Client: Which surface of the target does this minibinder cover?

Consultant: It covers a largely hydrophobic set of strands, with neighbouring loops and acidic patches, on a phytanoyl-CoA dioxygenase family protein from Algoriphagus sp.

Client: The target sequence is: MPRSGLIQRSRWRITPWHADQYYWPIDTDNTITAWIPIQATPLEMGPLEFSAKSQQIVFGRDLQIGDYSETKIKDNLRTNNFEQVIEAFDLGEVSFHSGWVFHRAGANQTDQIRKVMTVIYMDAEAKLMNPKNDNQIHDWNTWCPGAKIGEVIDTELNPVVG

The 68-residue starting binder is: MVMLRLKLPSSIIEKAKRVLGKDPVKITLSSDDFDRLKAVVGEDEEELYKVIRRMLEGLIEAEEEFED

Computed backbone of the complex, before any changes:
């Protein structure tokens, strides 16, 4: 069953408000992310909650995920009346979102580990940018190893699919 | 947790982004695609990539519609 015991305690942690694009040292926002729970994910298991259309705002884009981003992004979204979307996922349901949409997840209140597959699709022509922070350096080393600043990202981890 | 960082031709992502430009989008995979995804999680990369491609095709097919 679990391959990693280190994440079996996810029921005690929320995923604070953030936008994924903050983490990526790439020159384009032409991306799409698939979020694929591999079991049914009822609301108490903490599926993703999105702020619909929030990819249109800049406030909060420079915040790494944490308690500060949870508070500041939440307050801004509420003040500006963005609609929040959260839905349970039946088995076989997946969601897609852009890199700048703000999202979060509540704590997993169940005894089961929420297992998720995430696929981030980048434009085939995306170029690696000079990383702006340590989080982007980590993303570069982990997901685009060997890519060079200013060049199209073309590593063995990033095949074109289709 | 499994995470992949893949690429798609620009035109395909641009079509998908038009659907995403307004809201997150949730779709249902076909039973076959989901069963294949569950069966191949891990090292069967070719089957996994086929399922991943069909997921995105489903998003694109749901795209056209009323926009504002």
């Amino acid at each position: 069953m679990p391959r990693s015991g280190l994440i079996q305690r996810s029921r005690w942690r929320i995923t604070p408000w953030h936008a994924d694009q903050y983490y990526w040292p790439i020159d384009t926002d032409n991306t799409i992310t698939a979020w694929i729970p591999i079991q049914a994910t009822p609301l108490e298991m903490g599926p993703l909650e999105f702020s619909a259309k929030s990819q249109q705002i800049v406030f909060g884009r420079d915040l790494q995920i944490g308690d500060y981003s949870e508070t500041k992004i939440k307050d801004n979204l509420r003040t500006n009346n963005f609609e929040q979307v959260i839905e349970a996922f039946d088995l076989g349901e997946v969601s897609f979102h852009s890199g700048w949409v703000f999202h979060r997840a509540g704590a997993n209140q169940t005894d089961q580990i929420r297992k998720v597959m995430t696929v981030i699709y980048m434009d085939a022509e995306a170029k690696l940018m000079n990383p702006k922070n340590d989080n982007q350096i980590h993303d570069w080393n982990t997901w685009c190893p060997g890519a060079k600043i200013g060049e199209v990202i073309d590593t063995e981890l990033n095949p074109v699919v289709g | 947790m499994v995470m992949l960082r893949l690429k798609l031709p620009s035109s395909i992502i641009e079509k998908a982004k038009r659907v995403l430009g307004k809201d997150p989008v949730k779709i249902t995979l076909s039973s076959d695609d989901f069963d294949r995804l569950k069966a191949v999680v891990g090292e069967d990369e070719e089957e996994l990539y086929k399922v991943i491609r069909r997921m995105l095709e489903g998003l694109i097919e749901a795209e056209e519609e009323f926009e504002d």

How do they fit together?

Consultant: Both binder strands pair with target strands, while its helices cover the side chains nearby. Every structure and outcome here is computed, with nothing drawn from measurement. Each trial is compared with the reference, the best design so far.

Client: Trial 1 edits the binder with R5P, K26R and L59I. What happens?

Consultant: It underperforms in silico. Binder R5 normally forms a salt bridge with target D139, K26 with target E87 and E93, and L59 touches target F96. The variant cannot be placed reliably, so its contacts are unknown. Proline may disturb the first strand, but its effect is not isolated.

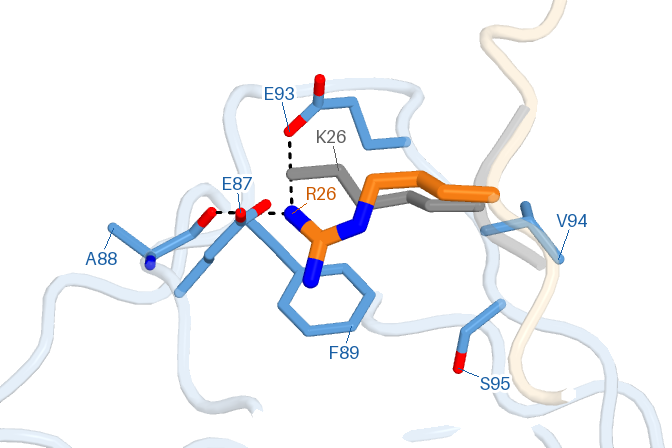
Binder K26R near target E87, F89 and E93, with the old side chain gray, the new one orange and target residues blue. Only one of the repeated predictions is pictured each time, with dashes for its possible hydrogen bonds; the description keeps to bonds found in a majority of the models.

Client: What about M1T, K7N and I13H in trial 2?

Consultant: Predicted binding is much weaker, and the binder's placement is uncertain. M1 has little contact to lose, so the likelier causes are replacing K7, which pairs with target D154, or I13, which rests against target T31 and M122.

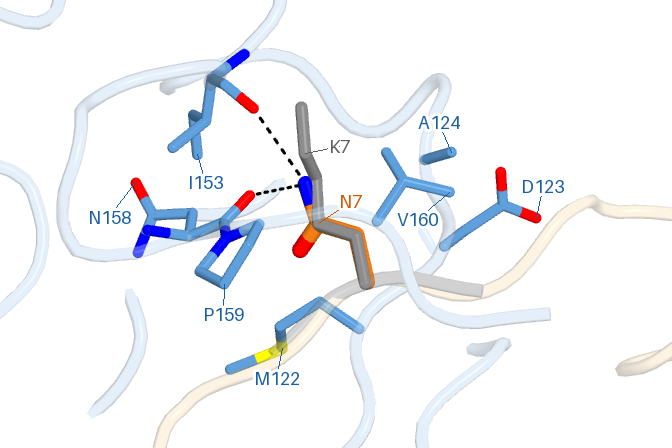
Binder K7N near target M122, I153 and N158.

Client: And K7R alone in trial 3?

Consultant: It outperforms the reference by a wide margin in silico and is carried forward. This first-strand arginine keeps the salt bridge to target D154 and the hydrogen bond to the I153 backbone, adding bonds to the target backbone at A124 and N158. Its broad guanidinium group plausibly reaches more carbonyls than lysine can.

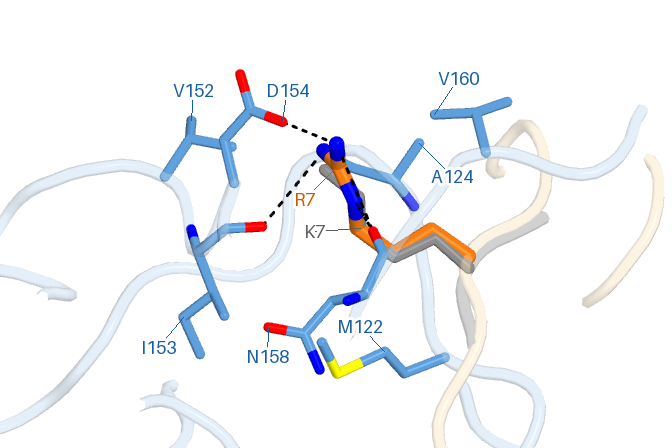
Binder K7R near target A124, I153, D154 and N158.

Client: Trial 4 makes the same exchange in the first helix, K17R.

Consultant: That is expected to reduce affinity sharply. Arginine gains a hydrogen bond to the target T31 backbone but loses lysine's salt bridge with target D29. Geometry seems to matter here as well as charge.

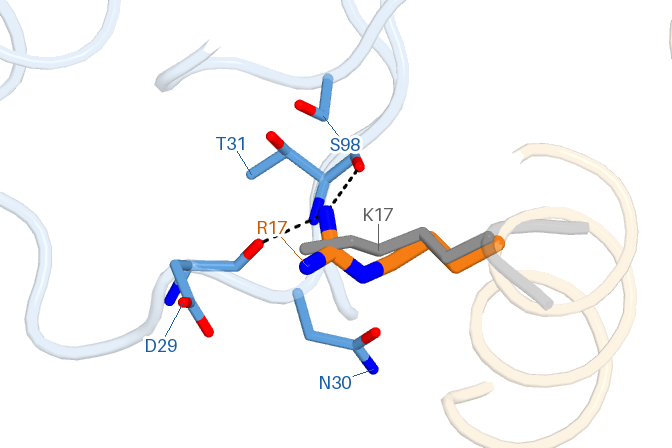
Binder K17R near target D29, N30 and T31.

Client: How do R5P, R7L and I52V fare in trial 5?

Consultant: Together they are predicted to be very harmful. Proline and leucine forfeit the salt bridges to target D139 and D154, and the smaller V52 loses touch with target M117 and Y121. Proline also lacks the backbone NH used in strand pairing, though no single edit can be blamed.

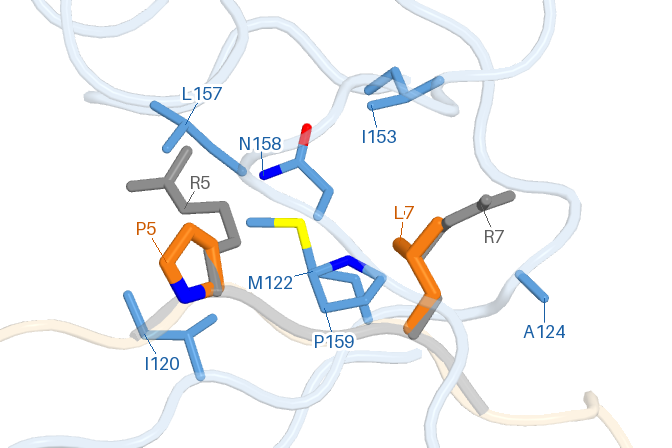
Binder R7L and R5P near target I120, M122 and N158.

Client: Trial 6 is I13M.

Consultant: Predicted binding is far weaker. Methionine retains isoleucine's neighbours and also reaches target I32, but binder S10 loses its hydrogen bond to target N30. Perhaps the longer side chain unsettles the first helix.

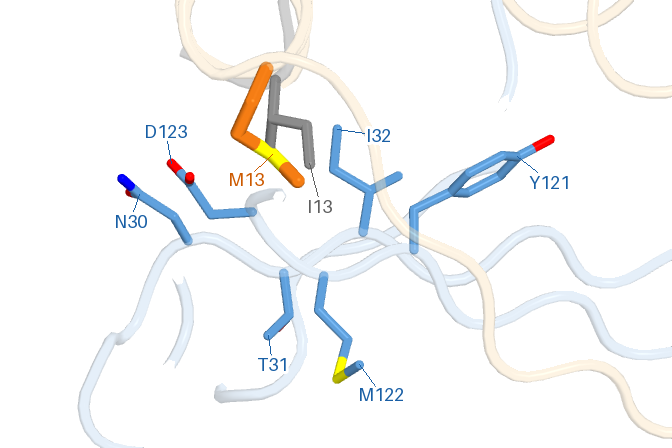
Binder I13M near target N30, I32 and Y121.

Client: What follows from K22G, I52A and L59F in trial 7?

Consultant: They are expected to enhance affinity, and all join K7R in the reference. In the binder loop, G22 makes backbone hydrogen bonds with target K53 and Q55 that lysine does not, and neighbouring D23 pairs with target K53. In the third helix, F59 keeps target F96 and adds I32, while A52 gives up side-chain contact with target M117, V119 and Y121. The gains may outweigh that loss, but credit belongs to the set.

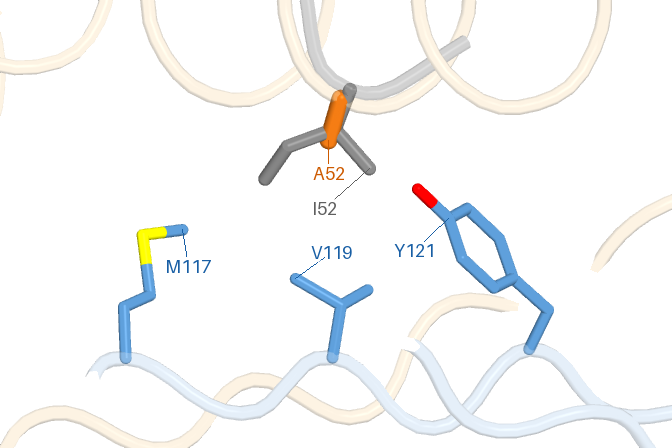
Binder I52A near target M117, V119 and Y121.

Client: Trial 8 puts L6W in the first strand.

Consultant: It underperforms badly in silico. Tryptophan meets the same target residues, V119, P159 and V161, so its own contacts do not explain the drop. Crowding is possible, since binder L4 loses contact with target M117.

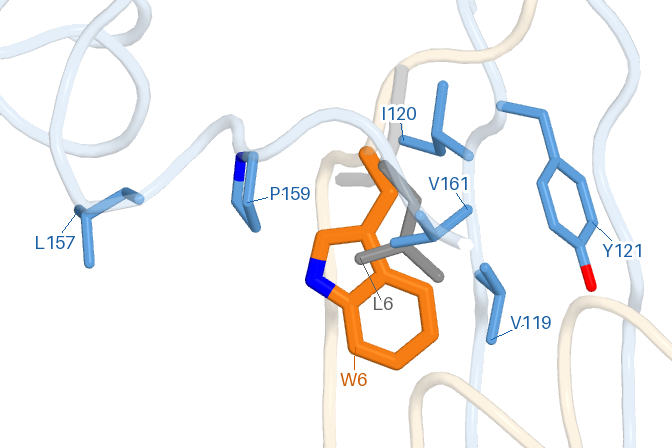
Binder L6W near target V119, P159 and V161.

Client: And trial 9, with A16L, P24I and F34Y?

Consultant: The combination is predicted to be harmful. Binder L16 still touches target I32, I24 loses target H97, and Y34 adds a hydrogen bond to the target I38 backbone. That bond apparently fails to offset the other changes.

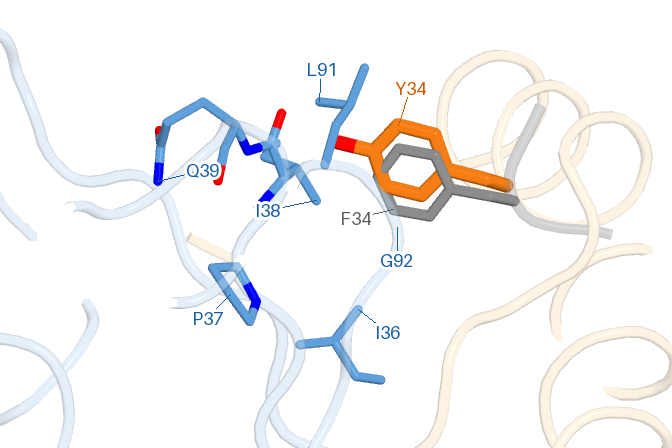
Binder F34Y near target I38, L91 and G92.

Client: Trial 10 combines V2G, K26R and M55I.

Consultant: Predicted binding is about the same, so the reference stays. Binder G2 preserves strand pairing without touching target M117. R26 trades the salt bridge with target E87 for a bond to its backbone, and I55 only grazes target I36. These positions appear to have some latitude.

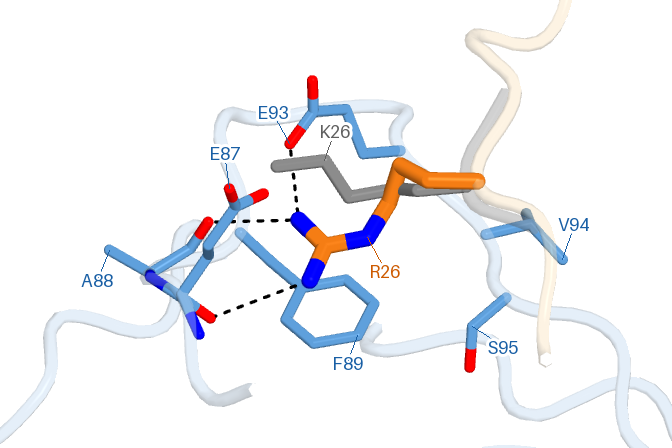
Binder K26R near target E87, A88 and E93.

Client: What do L20T, A52W and M55S do in trial 11?

Consultant: They are expected to reduce affinity greatly. Binder W52 reaches target I36 and V94, but T20 abandons the target patch around I32 and F96, and S55 lets go of target I36. Lost hydrophobic cover, tryptophan's bulk or both could be responsible.

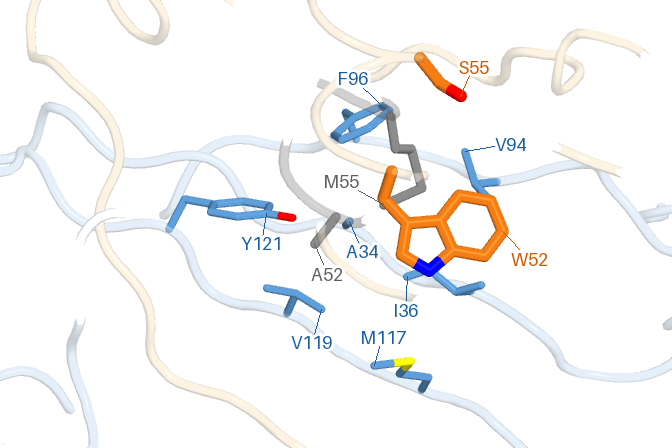
Binder A52W and M55S near target I36, V94 and Y121.

Client: Trial 12 brings E14D, D23G and R53A.

Consultant: These are predicted to be harmless, but are not kept. Binder D14 gains a hydrogen bond to target N30 while approaching the like-charged D123. G23 loses the salt bridge to target K53, and A53 still touches target V161 without bonding to its backbone. Neither lost interaction looks essential in this setting.

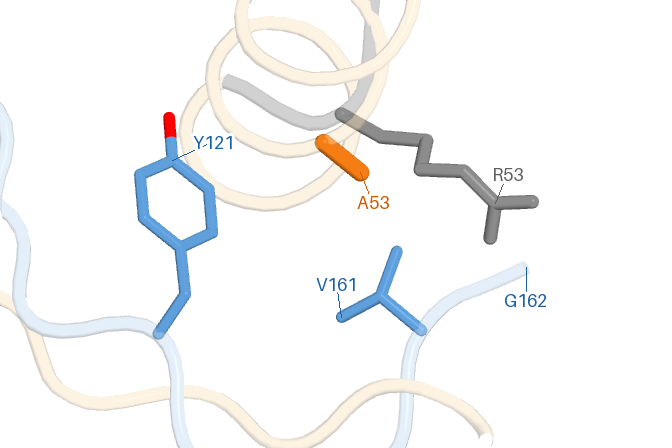
Binder R53A near target V161 and G162.

Client: How about P24Y in trial 13?

Consultant: It roughly ties with the reference in silico and is not adopted. Tyrosine keeps target F50 and H97 and extends to V85, while binder D23 loses its salt bridge to target K53. The loop may simply exchange comparable interactions.

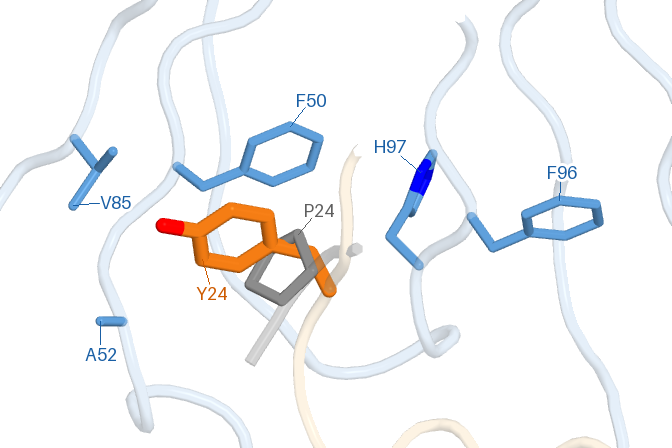
Binder P24Y near target F50, V85 and H97.

Client: And I13K in trial 14?

Consultant: Predicted binding is much weaker. Lysine forms a salt bridge with target D123 but leaves target T31, Y121 and M122. Taken with I13M, this suggests a site suited to a compact, branched hydrophobic residue.

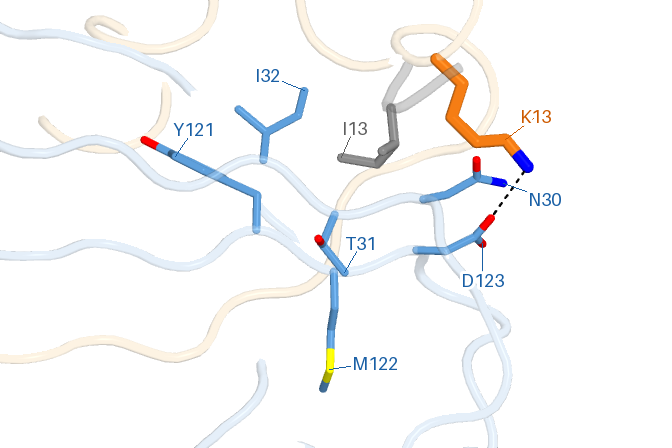
Binder I13K near target T31, Y121, M122 and D123.

Client: Trial 15 introduces V41H, L48F and F59W.

Consultant: This set underperforms in silico. Binder H41 settles against target M117 and F48 adds target V119, but W59 loses target I32, and binder V2 loses its strand pairing. The larger side chains may displace the start of that strand.

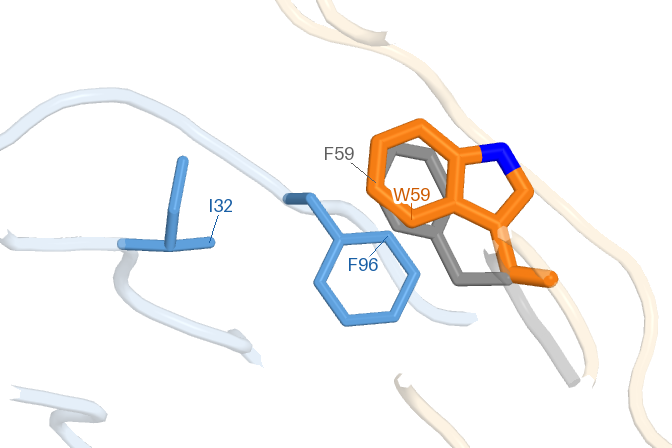
Binder F59W near target I32 and F96.

Client: What of V2M, R7F and P24H in trial 16?

Consultant: Expected affinity is essentially unchanged, and the reference stands. Binder F7 loses arginine's salt bridge and side-chain hydrogen bonds but lies against target M122, I153 and V160. M2 keeps the strand pairing, and H24 adds target V85. Aromatic contact or the accompanying edits may compensate, so charge at position 7 is not indispensable.

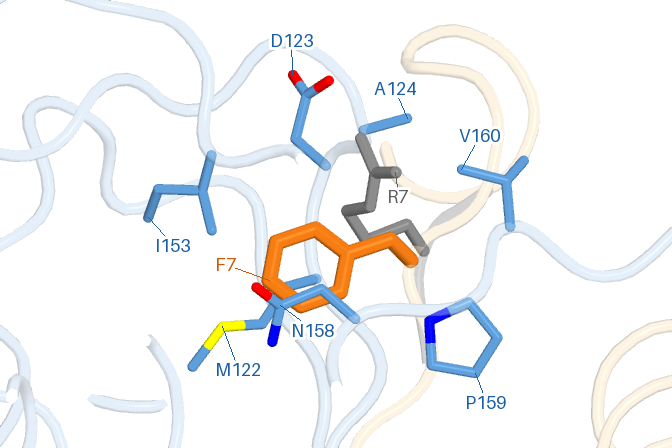
Binder R7F near target M122, I153 and V160.

Client: Trial 17 is L4F.

Consultant: That edit is predicted to be very harmful. The backbone still pairs with target T118 and I120, but the ring misses target V119, and binder V2 loses contact with target M117. Leucine's shape probably fits this strand surface better.

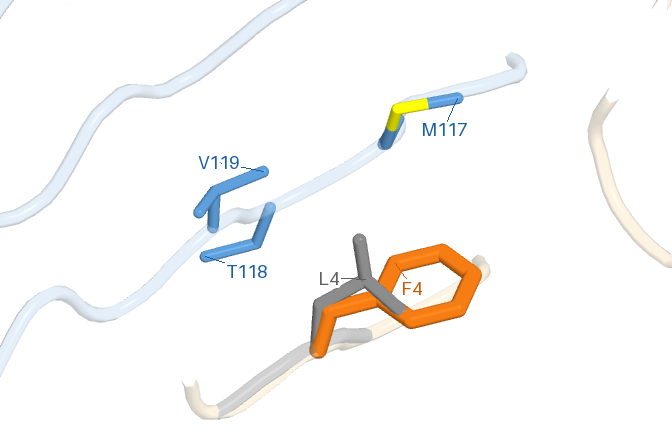
Binder L4F near target M117, T118 and V119.

Client: And R7H, I27V and L37N in trial 18?

Consultant: Predicted binding is weaker. Binder H7 lacks the salt bridge to target D154, V27 loses side-chain contact with target V94, and polar N37 leaves target M117. Any of these could contribute.

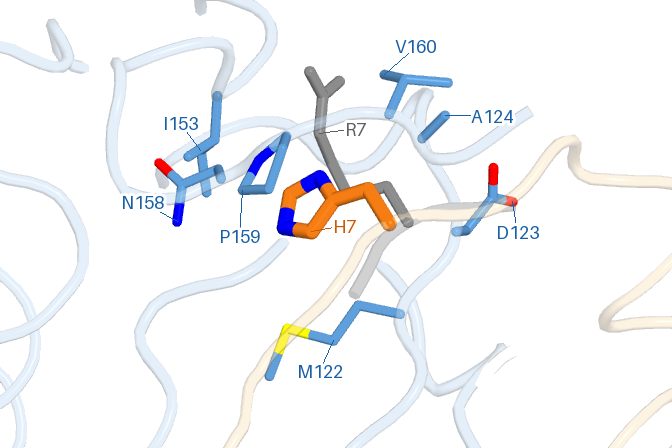
Binder R7H near target M122, I153 and N158.

Client: Which design is best overall?

Consultant: The one from trial 7, carrying K7R, K22G, I52A and L59F. It far outperforms the start in silico, with a confidently predicted interface. Its sequence is: MVMLRLRLPSSIIEKAKRVLGGDPVKITLSSDDFDRLKAVVGEDEEELYKVARRMLEGFIEAEEEFED

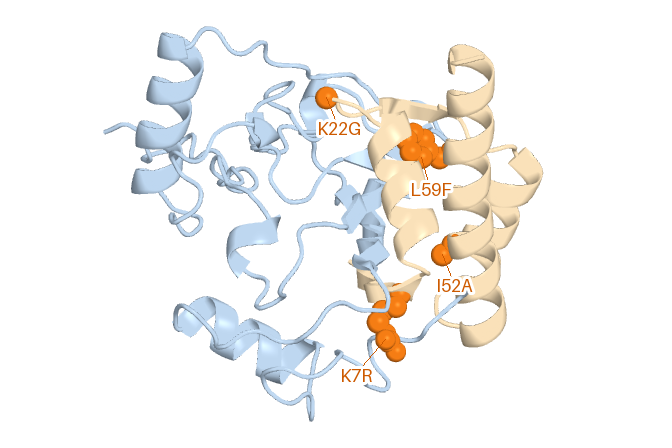
The final complex, with the target pale blue, the binder pale orange and side chains that differ from the start as orange spheres.

Client: What does this target want from a binder?

Consultant: The predictions favor binder positions 2 to 8 pairing along target V116 to A124, and positions 25 to 29 along target G92 to F96. Single edits give the clearest preferences: leucine over the larger aromatics tried at 4 and 6, isoleucine at 13, lysine at 17 beside target D29, and arginine over lysine at 7, facing target D154 and nearby backbone carbonyls.

Less certainly, grouped edits favor glycine at binder position 22 with alanine at 52 and phenylalanine at 59, and retaining hydrophobic L20, I27 and L37. Binder positions 2, 23, 24 and 53 tolerate some variation. The predictions discourage proline in the first strand, polar replacements over hydrophobic patches, and extra bulk against target M117 and V119, even where it adds contacts.